# Substitutions in an antibody Fv against an ASCH domain-containing protein

The target was an ASCH domain-containing protein from Bacillota.

Target sequence: MMKHEMKLNNGPFKNIKNGTKTIELRLNDEKRQLLKIKDLIEFTNRETLEQLLVEIENLYHYPSFEELYKHFDKVAMGYKEDEGADPKDMEEYYSKEEQEKYGVLGIEIKKVR

Starting Fv, numbered sequentially along each chain: VH: QVQLVQSGAEVKKPGSSVKVSCKASGGSLSDFILSWVRQAPGQGLEWMGWIMTFDDRTNYAQKFQGRVIITADESSNTAYMELNSLKSEDTAVYYCAKRPIPTRENRNKGRTHSLDIWGQGTMVTVSS VL: DIVLTQTPLSLPVSLGDQASISCRSSQSLVDSDGNTFFHWYLQKPGQSPKLLIYKVSNRASGVPDRFSGSGSGTDFTLKISRVEAEDLGVYFCSQSDKDFRATFGAGTKLELK

The predicted pose of the binder on its target:
């Protein structure tokens, strides 16, 4: 059982902290391929340096964020209710070609009490 | 507006290493992709690599793979480029430059992939 | 590997002249979404490069309308309708690929006769 260190911008961090965001989205790159169910993730807020410990409840693999977005509620992924969820938002971090090469990962998380 | 300020000029001997800093102000390093580009005297521009601090990813040009290390210290909002095993051919001005990551509010205007803000450059001279 | 070939390498002009700079790519720069991430930079003497034109034809903020970019696929052109003293320097074409890597042309020096 491993502890992984990851970073978040303030918005997603607060949404995980308040419980509305339960799915973190990443490229399934070499670092993310090490994640296993029941491992811990320690998130650090990039702005405040506050830390948050979560447990991986499930890992969902898809060929692209276009496909992934079809399977999760947008609020669980970190969108507001009045916001449009667009998988192309992820292309600013992860190109279509990188998504095709590695696949993408939905990380279902639960705060550790 | 984001500004990028680099460390001062350096004179190095062949076989040594150099580490150039690039401090961002007016924005967080996590808000963009930071590239390093060099320019030998009288020559063109050569992309060396980038860092995306959001998820600790780097990408290096094949020519520099194994010799360049790009890092960041988010607490000081400063990126670094270290070039090892210096040769006289590495004499150049080294620039940091950013690619913006657009916000959700400006989706339609944001996907440029251009280097919109550049540091002032750092002259590195490698001589025996 | 994408190679960008600029012509001419040196362009002597008189103030008020029209100037034209060409850049040719070794392969098409149109991506699968129909985007062309091709840019022009101007490096004035003693200065860092500055973004001039992005995505073929879009002027960066503060760039005068005497600058225009055009082209498609593999062939691109930068035009200056009336050269002014502040326009002197080295012009670089550039492309950004799907992994956010960049390549540059060798540069075109715009200089007085």

All complexes were modelled, so structures and binding outcomes alike were predictions rather than measurements.

## Around target Glu92, and CDR-L1

The first trial changed VH Pro102 to Ala in CDR-H3, where the proline rested against target Glu92. With this substitution, contact with the target was predicted to strengthen, and the variant became the baseline. The alanine kept the packing and added a backbone hydrogen bond to target Glu92, probably because it supplied the amide hydrogen that proline lacks.

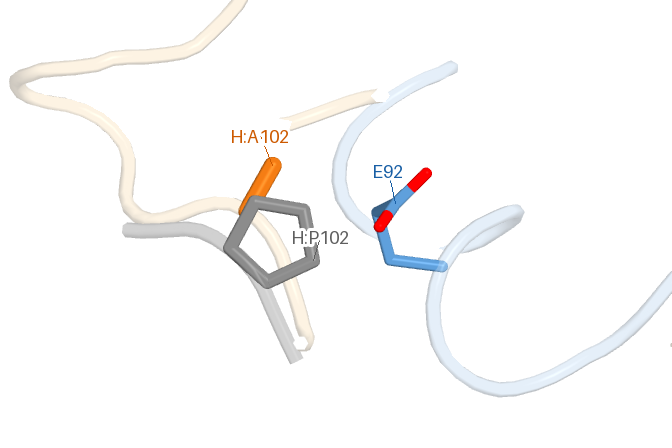
VH Pro102 to Ala beside target Glu92, with the old side chain gray, the new one orange and the target blue. Here and below, any dashes link polar atoms that lie close in one sampled model; some don't hold up in repeat predictions, and the text doesn't count them.

The next trial changed VH Ile33 to Gly in CDR-H1, where the isoleucine only grazed target Glu92. Incorporating glycine was predicted to reduce affinity, so the baseline stood. Glycine made no lasting target contact, and VL Phe100 lost its packing against target Tyr93. A bulky side chain here may have supported neighbouring loops.

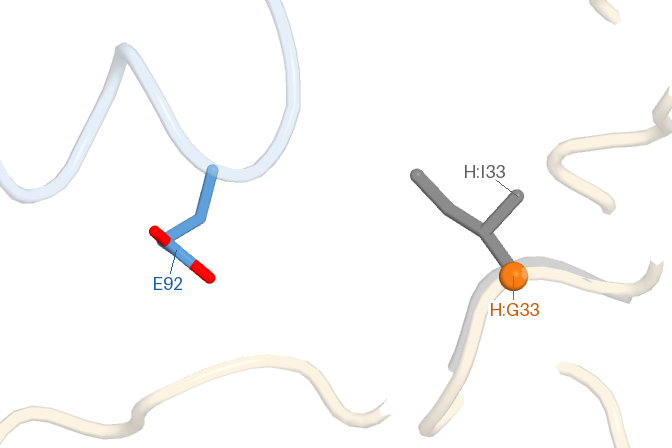
VH Ile33 to Gly, with target Glu92.

In CDR-L1, VL Val30, which had no stable contact with the target, was changed to Leu. In this variant, the modelled interaction was essentially unaffected, and the baseline kept valine. Leucine also stayed clear of the target, which probably explained why an extra carbon mattered so little.

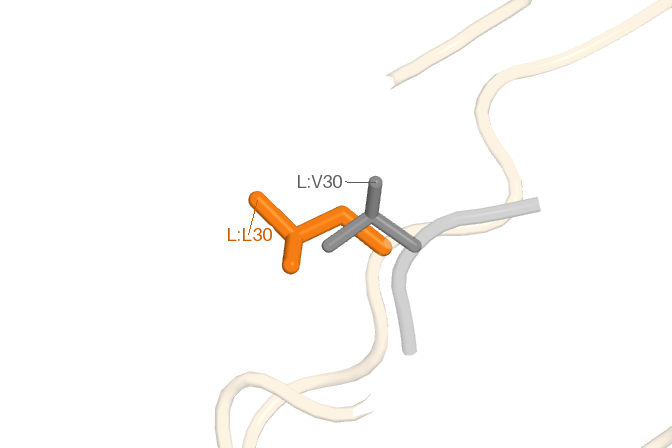
VL Val30 to Leu, with no target residue near enough to draw.

## The VH loops at target Arg46 and Tyr93

One trial combined VH Met52 to Phe with VH Thr53 to Ala in CDR-H2. The methionine lay against target Tyr93, and the threonine made a backbone hydrogen bond to target Arg46. Introduced together, the substitutions severely compromised predicted affinity and were dropped. The Fv could no longer be placed reliably on the target. A rigid ring may have fitted poorly where flexible methionine had sat, but neither substitution was tested alone.

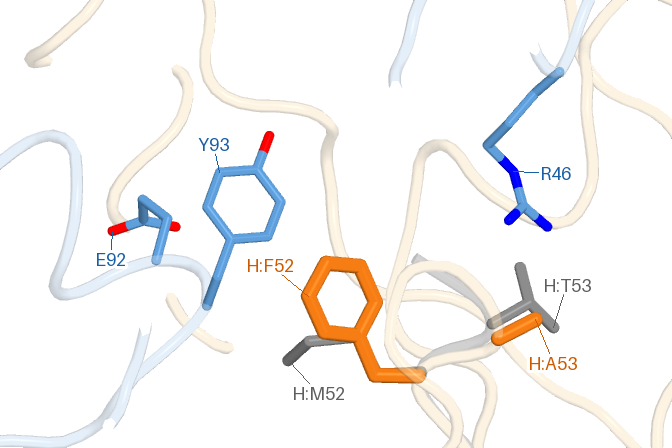
VH Met52 to Phe and VH Thr53 to Ala, with target Arg46, Glu92 and Tyr93.

Another trial paired VH Ser30 to Asp in CDR-H1 with VH Arg57 to Lys in CDR-H2. The serine touched target Arg46, while the arginine engaged the target through a hydrogen bond to the Tyr93 backbone, packing against Tyr94 and a salt bridge with Glu98. When both were applied, binding was expected to weaken, and neither was kept. The aspartate gained a salt bridge with target Arg46, but the lysine retained only the bridge to target Glu98. Losing arginine's broad guanidinium group may have outweighed the new charge pair, although the two effects were not separated.

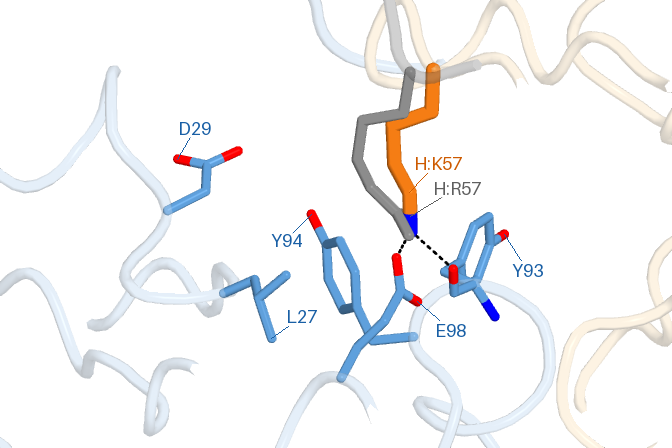
VH Arg57 to Lys, with target Asp29, Tyr93, Tyr94 and Glu98.

## CDR-H3 and CDR-L3

VH Pro100, a CDR-H3 residue that just brushed target Glu92, was changed to Tyr. Incorporating tyrosine sharply reduced computed affinity, so proline stayed. No dependable binding geometry emerged, leaving no contacts to explain the result. The proline may have held the loop in shape.

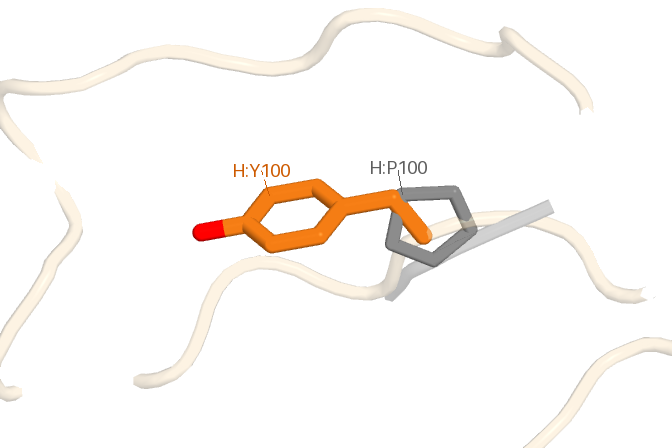
VH Pro100 to Tyr, with no target residue near enough to draw.

In CDR-L3, VL Asp97, which made no persistent target contact, was changed to Leu. In this variant, the predicted interaction was strongly favoured, and it became the baseline. Leucine itself only skimmed target Glu97, but VL Asp99 gained a backbone hydrogen bond to that residue, and VL Asp31 formed a salt bridge with target Lys96. Removing a negative charge near an acidic stretch of the target plausibly let the VL loops settle against it.

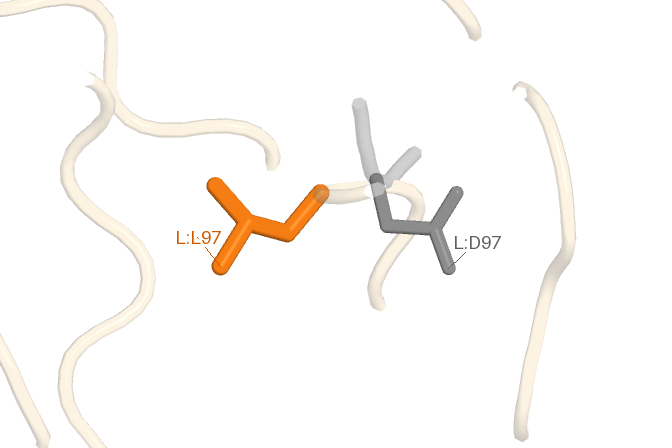
VL Asp97 to Leu, with no target residue near enough to draw.

The following trial joined VH Arg107 to Leu with VL Leu97 to Phe. The CDR-H3 arginine bonded to the backbone of target Gly84 and formed a salt bridge with target Asp89, while VL Leu97 lightly touched target Glu97. Introduced into the binder, the pair gave a much lower predicted affinity and was discarded. VH Leu107 merely grazed target Asp89 and Glu92, and VL Phe97 held no contact. The loss of a cation facing acidic residues was a likely cause, though the phenylalanine may have contributed.

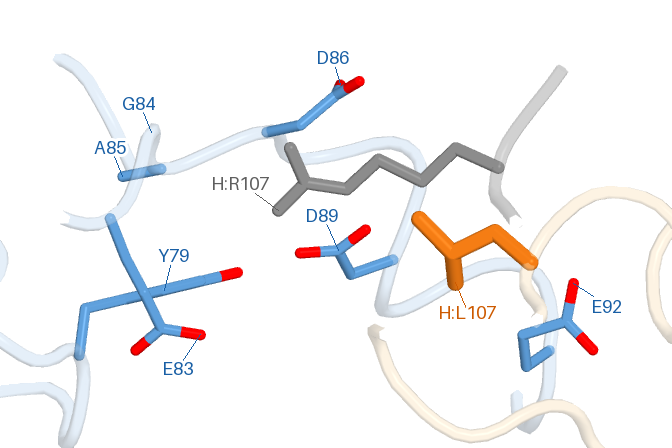
VH Arg107 to Leu, with target residues including Gly84, Asp89 and Glu92.

## CDR-H2 at target Tyr94

VH Asp55 was then changed to Asn. The aspartate packed against target Tyr94 and hydrogen-bonded to it, but also lay near the like charge of target Asp29. When the substitution was applied, binding was predicted to weaken, so aspartate remained. Asparagine kept the packing but bonded instead to the backbone of target Tyr93. VH Arg57 lost its own bond to that backbone and paired with target Asp29. Rearranging this network apparently cost more than relieving the repulsion gained.

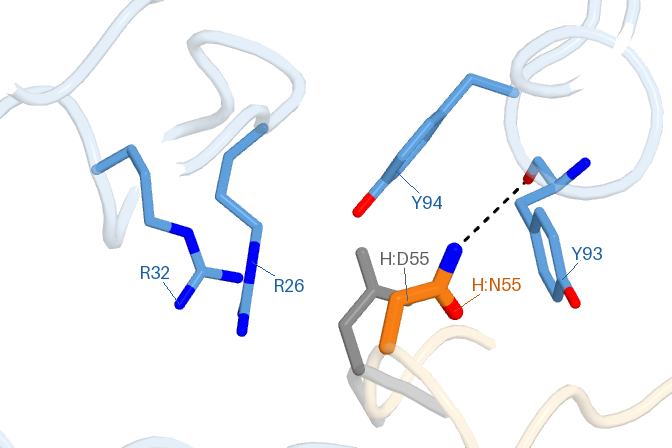
VH Asp55 to Asn, with target Arg26, Arg32, Tyr93 and Tyr94.

## The target segment from Glu91 to Lys96

VH Ile33 to Leu in CDR-H1 was tried with VH His113 to Arg in CDR-H3. Both original residues had only marginal contact with target Glu92. Incorporating the pair boosted predicted affinity, and both entered the baseline. The leucine made no stable contact, whereas the arginine formed a salt bridge with target Glu91 despite the nearby positive charge of target Lys96. That bridge offered the likeliest explanation, but this trial alone could not assign the credit.

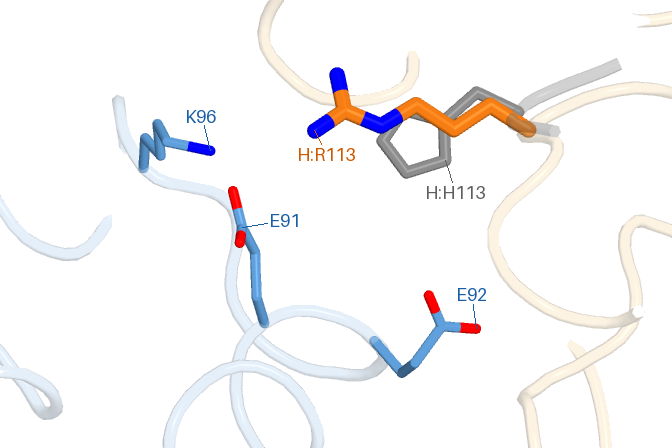
VH His113 to Arg, with target Glu91, Glu92 and Lys96.

In CDR-H3, VH Arg99, which hydrogen-bonded to the backbone of target Glu92, was changed to His. In this variant, the modelled interaction was strongly disfavoured, and arginine was retained. Histidine made no lasting contact, and the salt bridge from VL Asp31 to target Lys96 disappeared. The shorter, mostly neutral side chain probably could not reach the target backbone.

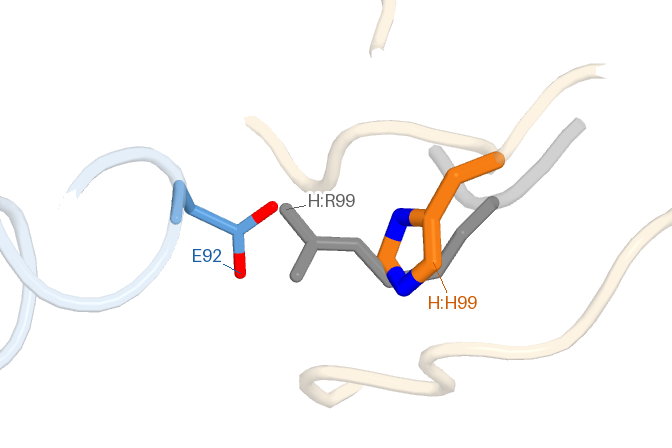
VH Arg99 to His, with target Glu92.

The same VH Arg99, with its bond to the target Glu92 backbone, was next changed to Tyr. Introduced into the binder, tyrosine greatly compromised predicted affinity and was not kept. It too failed to engage the target, and VH Arg111 lost salt bridges with target Asp86 and Asp89. Together, the two replacements suggested that this site needed arginine's reach and charge.

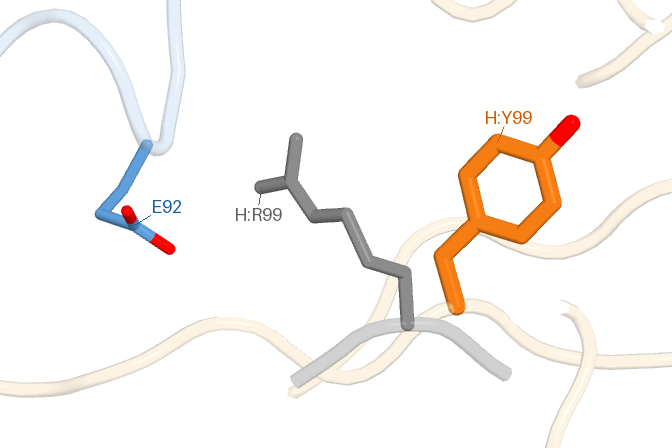
VH Arg99 to Tyr, with target Glu92.

In CDR-L3, VL Phe100, which lay across target Tyr93, Tyr94 and Ser95, was changed to Leu. With this substitution, binding was expected to weaken markedly, so the baseline stood. Leucine touched only target Ser95. Hydrophobicity alone seemed insufficient, since the smaller side chain reached neither tyrosine.

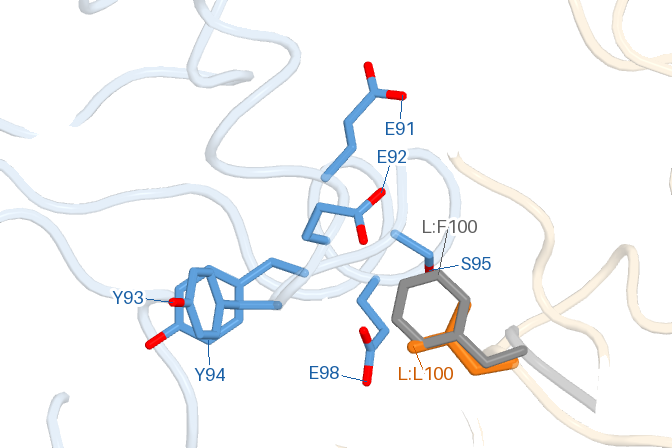
VL Phe100 to Leu, with target residues including Tyr93, Tyr94 and Ser95.

VH Arg113, paired with target Glu91 and close to target Lys96, was changed to Ser. Incorporating serine reduced computed affinity steeply, and arginine stayed. Serine held no target contact, and VH Arg111 lost its bridge to target Asp86. This single substitution supported the view that the arginine's salt bridge outweighed the neighbouring repulsion.

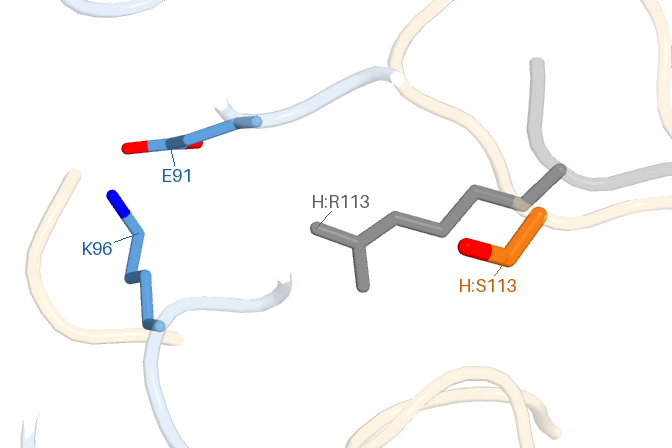
VH Arg113 to Ser, with target Glu91 and Lys96.

VH Ala102, which touched target Glu92 and made a backbone hydrogen bond to it, was changed back to Pro. Under this reversion, the predicted interaction was disfavoured, so alanine was kept. Proline preserved the packing but lost the bond, again pointing to the value of a free backbone amide.

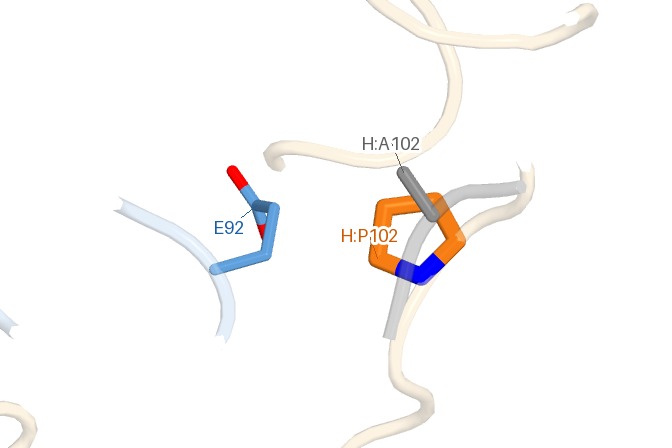
VH Ala102 to Pro, with target Glu92.

## The whole interface

The best design carried VH Ile33 to Leu, VH Pro102 to Ala, VH His113 to Arg and VL Asp97 to Leu. It was predicted to bind far better than the starting Fv, and its interface was modelled with confidence.

Final Fv: VH: QVQLVQSGAEVKKPGSSVKVSCKASGGSLSDFLLSWVRQAPGQGLEWMGWIMTFDDRTNYAQKFQGRVIITADESSNTAYMELNSLKSEDTAVYYCAKRPIATRENRNKGRTRSLDIWGQGTMVTVSS VL: DIVLTQTPLSLPVSLGDQASISCRSSQSLVDSDGNTFFHWYLQKPGQSPKLLIYKVSNRASGVPDRFSGSGSGTDFTLKISRVEAEDLGVYFCSQSLKDFRATFGAGTKLELK

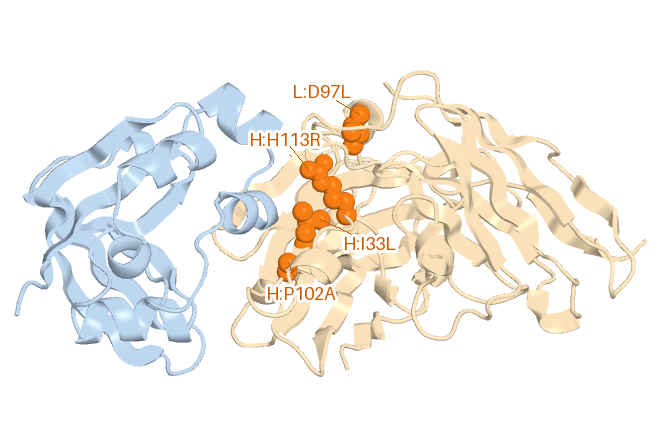
The final complex, with the target pale blue, the binder pale orange and side chains that differ from the start as orange spheres.

The predictions favoured a binder that met the target's acidic stretch from Glu83 to Glu92 with CDR-H3 arginines. The evidence was clearest for VH Arg99 and Arg113, while VH Arg104, Arg107 and Arg111 supplied further salt bridges. Around target Tyr93 and Tyr94, the preferred design placed an aromatic ring at VL position 100, packing from VH Met52 and Phe54, and hydrogen bonds from VH Asp55 and Arg57. The predictions also favoured a free backbone amide at VH position 102 and leucine over aspartate at VL position 97.

They argued against shortening the contacting arginines, removing the ring of VL Phe100, or neutralising VH Asp55 merely because a like charge lay nearby. Glycine at VH position 33 and tyrosine at VH position 100 were also disfavoured, a sign that residues with little direct contact could still matter to the interface.